Engineer: The target is a Corynebacterium DNA binding protein with a helix-turn-helix domain.

Target sequence: MSTEDKRRSPEPAWLLNITTDSRHAIAQRLGISHTKLNRQINGTTPLTADLVLNIAHAYKADPIRALLQAGKLTPSDMRPYSAANNALAALTNKTLLQELLRREPVEGD

Starting nanobody, numbered sequentially along the chain: EVQLVESGGGLVQTGDSLRLSCAASGSIDSSYWVAWFRQAPGKQRELVARVFPSGTLQYADFAKVRFTISRDTAKQTVYLQMSSLRPEDTAVYYCAVIDFTTAYWGQGTQVTVSS

Predicted structure:
Amino acid sequence: MSTEDKRRSPEPAWLLNITTDSRHAIAQRLGISHTKLNRQINGTTPLTADLVLNIAHAYKADPIRALLQAGKLTPSDMRPYSAANNALAALTNKTLLQELLRREPVEGD
Amino acid sequence: EVQLVESGGGLVQTGDSLRLSCAASGSIDSSYWVAWFRQAPGKQRELVARVFPSGTLQYADFAKVRFTISRDTAKQTVYLQMSSLRPEDTAVYYCAVIDFTTAYWGQGTQVTVSS
């Protein structure tokens, strides 16, 4: 059994909530070095918000949720938007939701 | 905090069945998804199966026919029933519980399938 396999950090929640693809598959999909990906995931180099966003976009996941889960945004950062969104949703839920869905691209997979 | 302990691994022969268990301590609500992953020697960790909070199941292609994931919420236990085992199923099997910010992992249980 490879010692590198035993020492590799487990996948973090923010990543697992986007995809369960292997790191090799993720790097291939993004067109980046799997070595650099591994270093950020393992914590050998700092995790960047750009990587989190690039992965979220590549897998059509919610980028704001991904940043929150990865610690690149805090709940305090979201407070002004959460209160406004909740109030607006309560008043115009059906219409607002329908408009937001109309604006987002249809995902093929 | 959640702690996970896998059990049920061992040495079996090709064609055998094996049931893995993952017992969770601590408070686990329906907001979590739970999963089994495996890592064979020299290979990357891969998803075997998972259960979403809705109860929806997802299986890797290699597992769709031969493996069944289930959970017993009363016992806070997740199971992986494996049948028709093959040597390529030899791996350390890990259970995981994933919430919004945290992934909890067990220590793993070894499954070895001899030809």

Analyst: All structures and outcomes here are computed predictions, and none has been confirmed by experiment.

Engineer: Does Arg50Lys, in CDR2, make this binder stickier to the target?

Analyst: No, it is predicted to be plainly less sticky. Arg50 only grazes the target's Leu16 and Thr20, yet with lysine the binder has no reliable placement. Both are positively charged, so arginine's reach or flat guanidinium group may matter. The starting design remains the baseline.

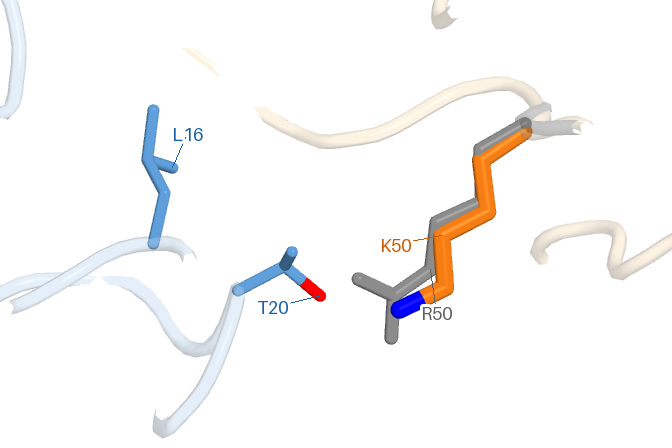
Arg50Lys overlaid on the baseline pose near target Leu16 and Thr20, with the old side chain gray, the new one orange and target residues blue. Dashes in these pictures mark polar contacts in a single prediction; a bond that most other predictions lack is treated as absent in the text.

Engineer: Does Ile98Val, in CDR3, compromise binding relative to the baseline?

Analyst: No, it's a predicted improvement. Ile98 rests against the target's helical Ala13 and Leu16, while valine, one carbon smaller, keeps Ala13. The contacts don't explain the gain, though a compact hydrophobic group may fit more easily. Val98 joins the baseline.

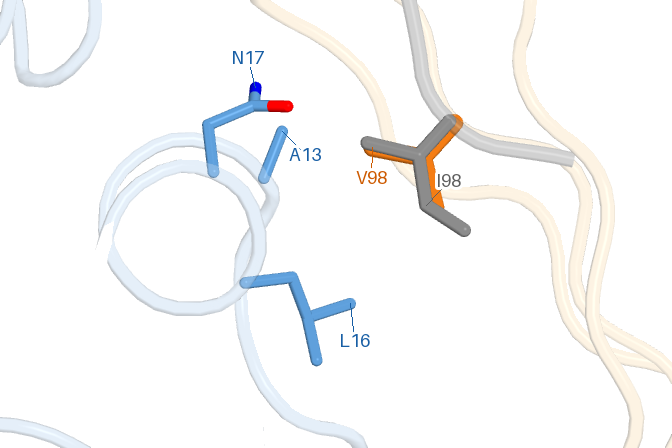
Ile98Val beside target Ala13, Leu16 and Asn17.

Engineer: Does Trp33Tyr, in CDR1, disrupt association with the target?

Analyst: Yes, predicted association is badly disrupted. Trp33 lies against the target's Leu16 and hydrogen-bonds to Asn17, whereas the tyrosine variant finds no convincing pose. Tyrosine's smaller ring and differently placed donor probably cannot do both jobs. Trp33 stays.

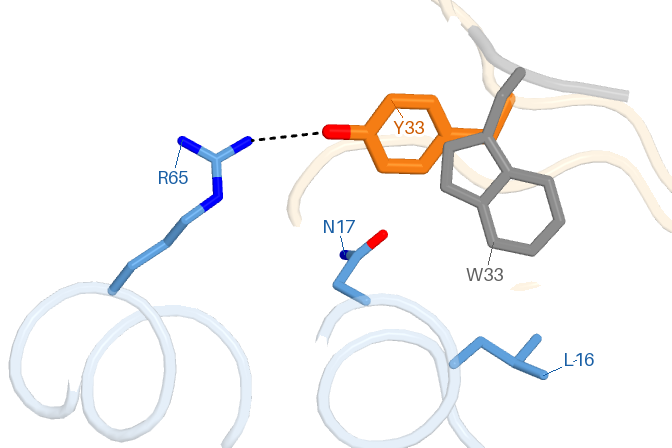
Trp33Tyr with target Leu16, Asn17 and Arg65.

Engineer: Would you expect Arg50Leu, Asp99Met and Phe100Trp together to help engagement?

Analyst: No, they should hinder it severely. In the baseline's CDR3, the Asp99 backbone hydrogen-bonds to the target's Asn17, and Phe100 nestles against Arg65, Leu68 and Gln69, making a backbone hydrogen bond to Gln69. The variant has no dependable pose. Tryptophan could be too bulky, but losing Arg50 might suffice, so the blame is unresolved and all three are dropped.

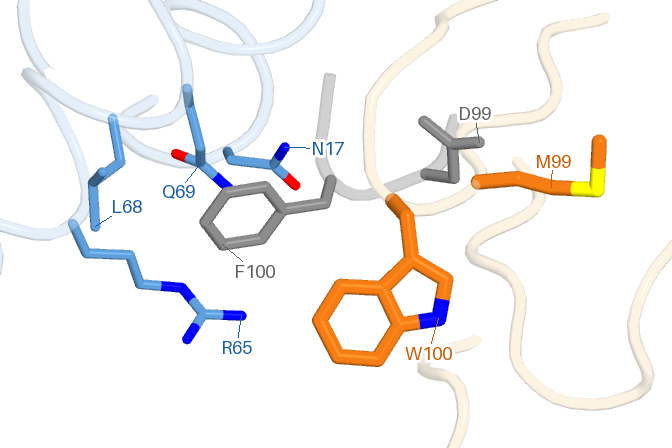
Phe100Trp and Asp99Met overlaid on the baseline pose, near target Asn17, Arg65, Leu68 and Gln69.

Engineer: Following Arg50Lys, now with Val98 present, how does the binder compare with the baseline?

Analyst: It binds far worse in the prediction. Arginine's light touch on the target's Leu16 and Thr20 again gives way to an uncertain placement. Positive charge alone appears insufficient in either background, and Arg50 stays.

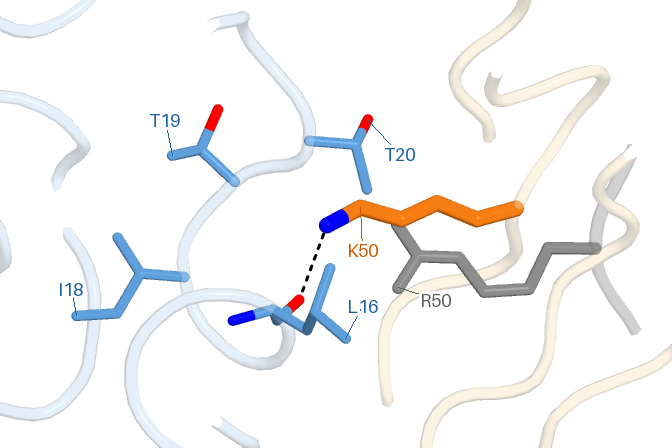
Arg50Lys beside target Leu16, Ile18, Thr19 and Thr20.

Engineer: Is the variant with Arg50Val, Phe100Gln and Ala103Arg a poorer binder than the baseline?

Analyst: Yes, a much poorer one is predicted. It removes Arg50, takes the aromatic ring away from the target's Arg65, Leu68 and Gln69, and puts a long charged chain where CDR3's Ala103 meets the target's Ala13. Any of these could explain why no credible complex emerges, and none is kept.

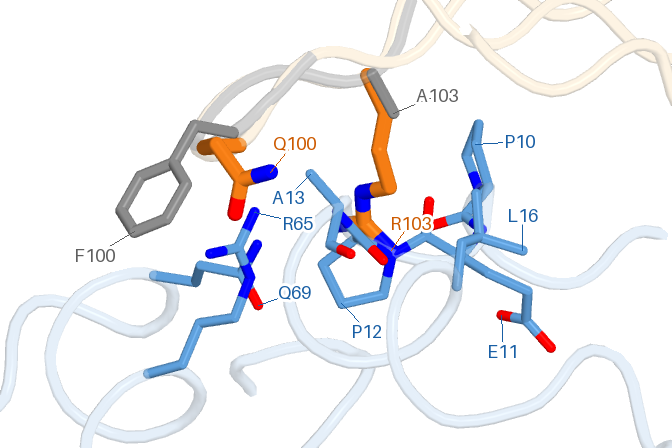
Ala103Arg and Phe100Gln overlaid on the baseline pose, with target residues including Pro12, Ala13, Arg65 and Gln69.

Engineer: Does Thr102Asn, in CDR3, make the binder stickier?

Analyst: No, it is modelled as about equally sticky. Both small polar residues just brush the target's Ala13, suggesting a peripheral position. The binder's framework Trp105 loses its packing against target Glu11 at no evident cost. The baseline keeps Thr102.

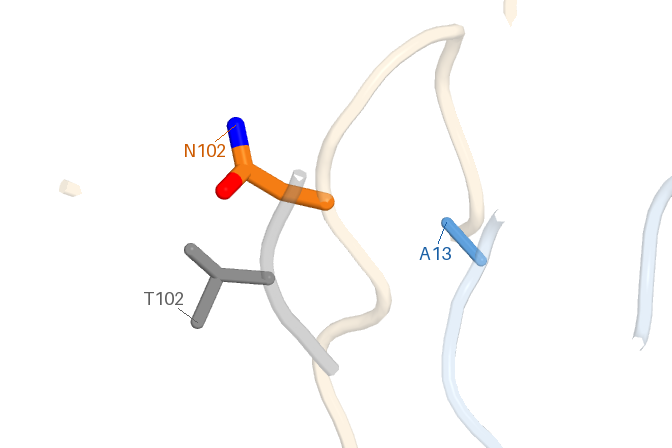
Thr102Asn next to target Ala13.

Engineer: Does Ala103Ile compromise binding relative to the baseline?

Analyst: Yes, it heavily compromises predicted binding. Alanine's methyl group sits against the target's Ala13, and with isoleucine the binder cannot be placed with confidence. I infer that there is too little room for a branched side chain, even a hydrophobic one. Ala103 stays.

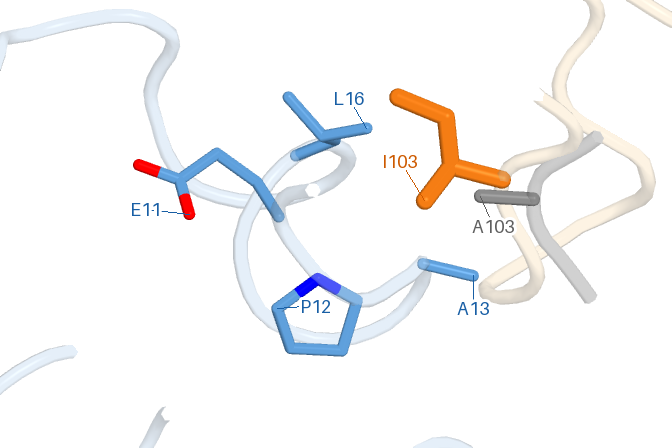
Ala103Ile overlaid on the baseline pose, near target Glu11, Pro12, Ala13 and Leu16.

Engineer: Do Asp99Phe, Phe100Lys and Ala103Tyr together disrupt association?

Analyst: Yes, computed association suffers greatly, and the baseline stands. The pose that held these positions against the target's Asn17, Gln69 and Ala13 is no longer supported. Tyrosine may crowd position 103, and lysine at 100 could be repelled by target Arg65, but the effects can't be separated.

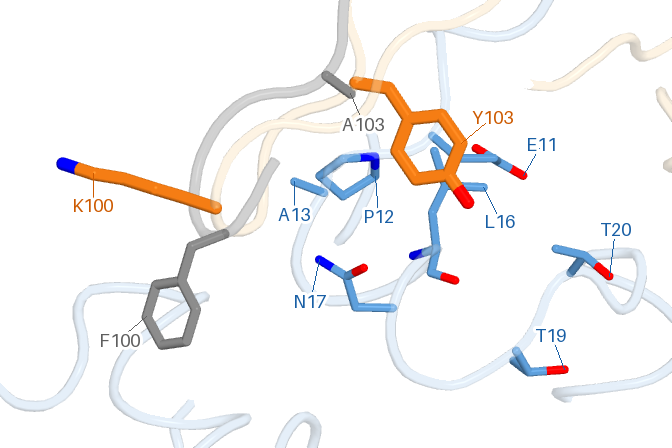
Phe100Lys and Ala103Tyr overlaid on the baseline pose, with target residues including Ala13, Leu16 and Asn17.

Engineer: Would you expect Leu57Ala, Val98Ser and Phe100Gly to help engagement?

Analyst: No, they should hinder it greatly, and no trustworthy pose remains. Leu57, in CDR2, has no consistent target contact, but the other mutations strip nonpolar surface from the target's Ala13 and from its Arg65, Leu68 and Gln69. Lost packing is a plausible cause, and glycine may also loosen the loop. None is carried forward.

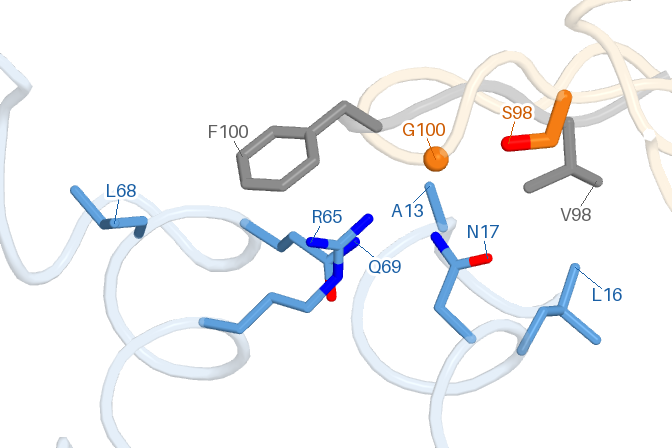
Phe100Gly and Val98Ser overlaid on the baseline pose, with target residues including Ala13, Arg65, Leu68 and Gln69.

Engineer: Following Arg50Tyr, Asp99Thr and Phe100Tyr, how does the binder compare with the baseline?

Analyst: It is predicted to bind far worse, so the baseline holds. With the placement uncertain, I can't tell whether the backbone bonds to the target's Asn17 and Gln69 survive. Replacing Arg50 is a suspect, given the lysine trials, and this combination says little about either CDR3 mutation alone.

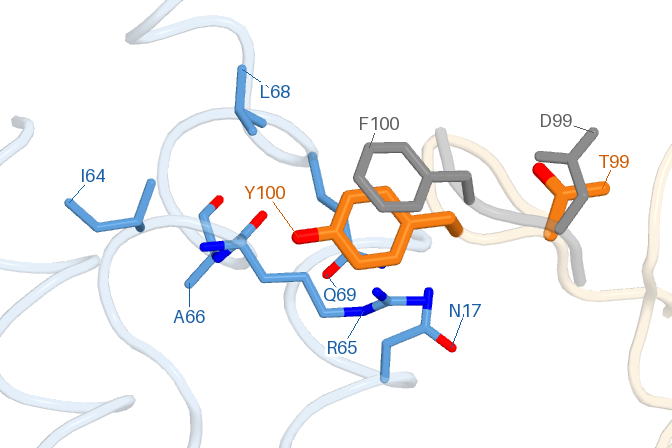
Phe100Tyr and Asp99Thr overlaid on the baseline pose, with target residues including Asn17, Arg65, Leu68 and Gln69.

Engineer: Is the variant with only Asp99Phe a poorer binder than the baseline?

Analyst: No, the prediction is for an equivalent binder. The hydrogen bond to the target's Asn17 persists, and the binder's Thr101 gains packing against target Gln69. Because that bond uses the backbone at 99, it can plausibly survive a very different side chain. Asp99 stays for now.

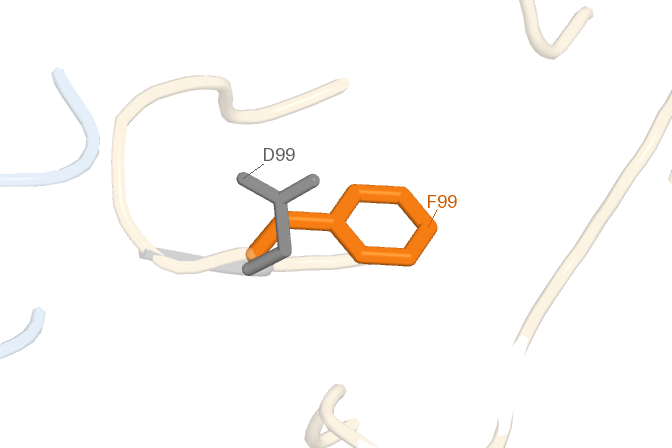
Asp99Phe, with no target residue near enough to be drawn.

Engineer: Does Asp99Thr alone make the binder stickier?

Analyst: Yes, it is predicted to be stickier. The backbone bond to the target's Asn17 is unchanged, so contacts don't account for the gain. Phenylalanine also removed the charge without benefit, which suggests something particular to threonine, perhaps its effect on loop shape. Thr99 enters the baseline.

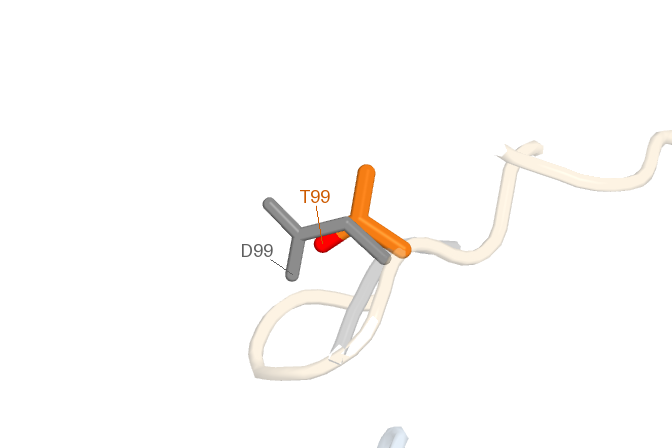
Asp99Thr, with no target residue within drawing distance.

Engineer: Do Arg50Tyr, Thr99Ile and Thr101Asn compromise binding relative to the baseline?

Analyst: Yes, severely in the model, and they are discarded. Before the change, Thr99 bonds to the target's Asn17 and CDR3's Thr101 skims Ala13. Afterward there is no settled pose. Position 99 has accepted varied side chains, so I suspect the loss of Arg50, though this trial doesn't isolate it.

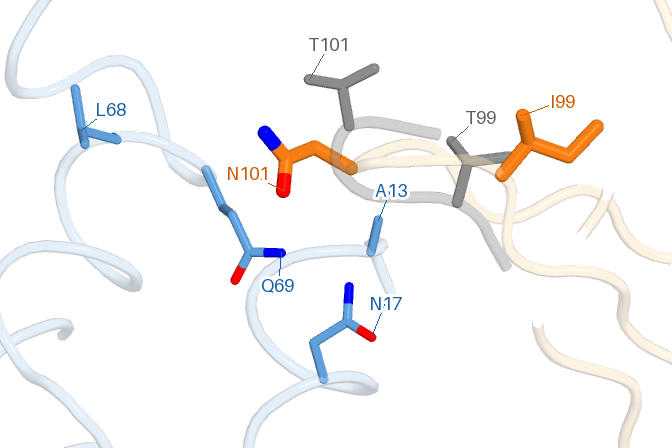
Thr101Asn and Thr99Ile overlaid on the baseline pose, near target Ala13, Asn17, Leu68 and Gln69.

Engineer: Does Ala103Phe disrupt association with the target?

Analyst: Yes, predicted association is strongly disrupted. Alanine's close fit against the target's Ala13 is replaced by an ill-defined complex. Together with the isoleucine result, this points to a tight space where extra bulk clashes. Ala103 is retained.

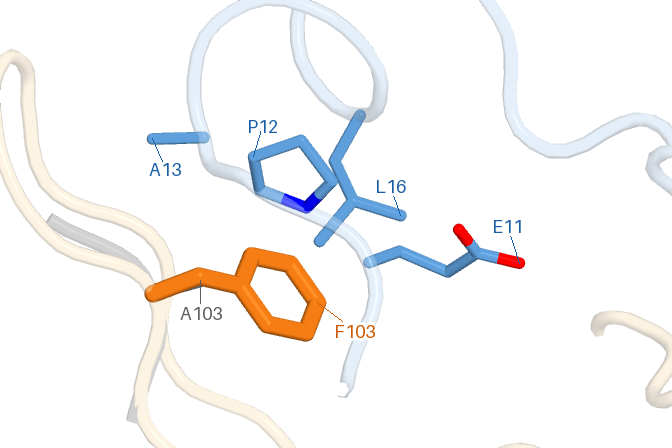
Ala103Phe overlaid on the baseline pose, beside target Glu11, Pro12, Ala13 and Leu16.

Engineer: Would you expect Arg50Lys, Phe100Arg and Thr101Asp to help engagement?

Analyst: No, they should hinder it sharply, leaving no reliable binding arrangement. Arginine replaces the ring beside the target's positive Arg65, and aspartate brings charge near Ala13. But Arg50Lys is damaging by itself, so those two can't be judged. The baseline is unchanged.

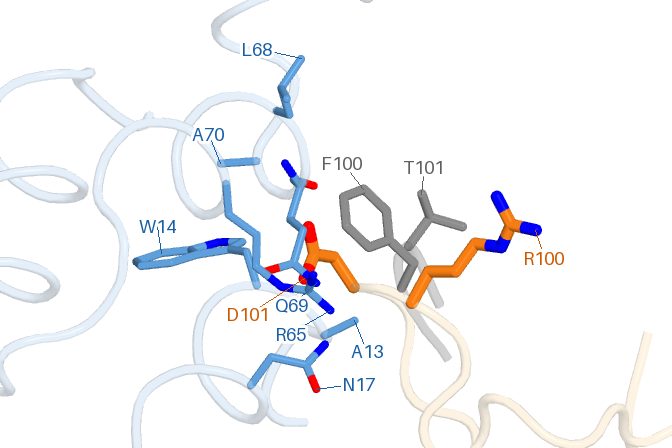
Phe100Arg and Thr101Asp overlaid on the baseline pose, with target residues including Ala13, Arg65, Leu68 and Gln69.

Engineer: Following Phe100Tyr, Thr101Tyr and Thr102Met, how does the binder compare with the baseline?

Analyst: It is predicted to bind better. Tyr100 gives up the target's Leu68 but keeps the packing on Arg65 and Gln69 and the backbone bond to Gln69. Position 101, which only grazed Ala13, now lies against Gln69. Met102 still just brushes Ala13, and the binder's Trp105 loses its packing on target Glu11. Two rings around Gln69 may cover that helix better, although no single mutation can take the credit. All three join the baseline.

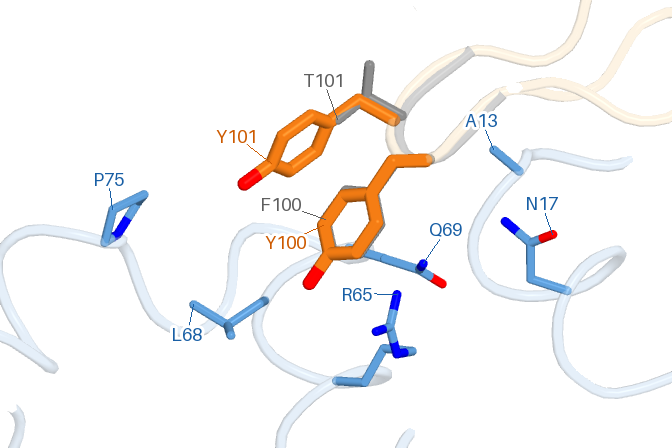
Phe100Tyr and Thr101Tyr with target residues including Arg65, Leu68, Gln69 and Pro75.

Engineer: Is the variant with Val34Thr, Tyr100Phe and Tyr101Val a poorer binder than the baseline?

Analyst: Yes, it is plainly poorer in the prediction. Phe100 recovers the target's Leu68 and Trp105 recovers Glu11, but Val101 only skims Ala13 and Gln69. That fits a useful role for Tyr101's ring. However, the hydroxyl at 100 is gone too, and Thr34 in CDR1, though as free of steady target contact as the valine, could affect the fold. None is kept.

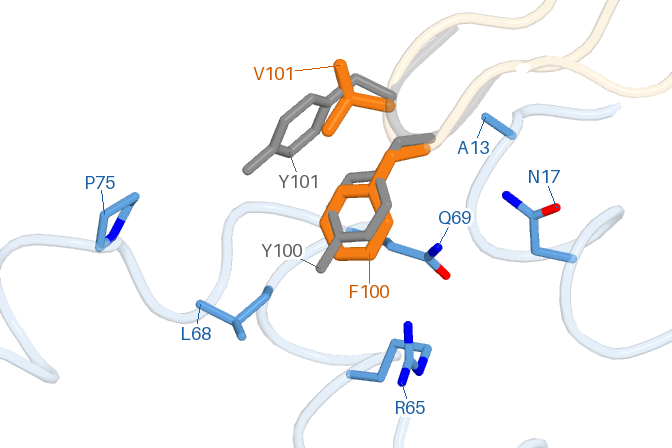
Tyr100Phe and Tyr101Val with target residues including Ala13, Arg65, Leu68 and Gln69.

Engineer: Do Arg50His, Val98Tyr and Ala103Val make the binder stickier?

Analyst: No, it is predicted to be far less sticky. In this baseline, Val98 fits against the target's Ala13 and Leu16, and Ala103 against Pro12 and Ala13. Enlarging both may crowd that patch, while Arg50 is lost as well. The pose becomes uncertain, no one cause stands out, and the baseline holds.

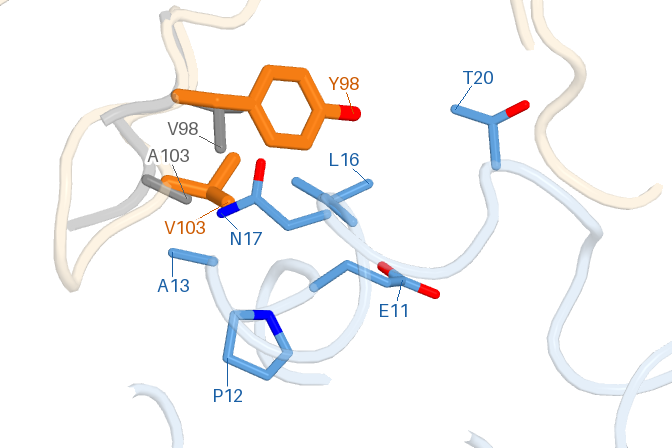
Ala103Val and Val98Tyr overlaid on the baseline pose, with target residues including Pro12, Ala13 and Leu16.

Engineer: Which design is best overall?

Analyst: The one carrying Ile98Val, Asp99Thr, Phe100Tyr, Thr101Tyr and Thr102Met. It is predicted to bind far better than the starting design, with a confidently modelled interface.

Final sequence: EVQLVESGGGLVQTGDSLRLSCAASGSIDSSYWVAWFRQAPGKQRELVARVFPSGTLQYADFAKVRFTISRDTAKQTVYLQMSSLRPEDTAVYYCAVVTYYMAYWGQGTQVTVSS

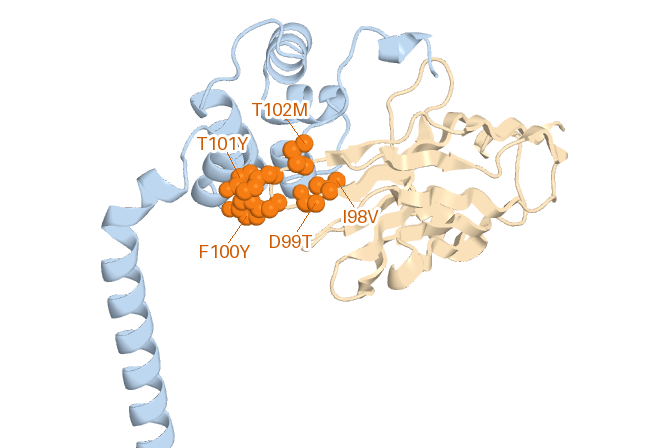
The whole final complex, with the target pale blue, the binder pale orange and the side chains that differ from the start as orange spheres.

Engineer: What does this target want from a binder?

Analyst: The predictions favor small side chains facing the target's Pro12, Ala13 and Leu16, with valine at binder position 98 and alanine at 103. They favor Trp33, which both covers target Leu16 and bonds to Asn17. Position 99 reaches Asn17 through its backbone and tolerates variety, with threonine the best of those compared directly. The target's Arg65 and Gln69 appear to suit aromatic rings, best as paired tyrosines at 100 and 101, while 102 seems permissive.

The framework completes the modelled interface. The binder's Phe37 and Leu47 lie on target Thr20, Gln44 meets Ser22 and His24, and Arg45 forms a salt bridge with Glu11. Trp105 rests on Pro10 and Leu16 and bonds to the Glu11 backbone. No trial varies these positions.

The predictions argue against adding bulk at 103, swapping Trp33 for tyrosine, or replacing Arg50, whose contacts are slight but whose every tested replacement comes with weaker predicted binding. Nonaromatic residues at 100 also look risky, though they appear only alongside other mutations.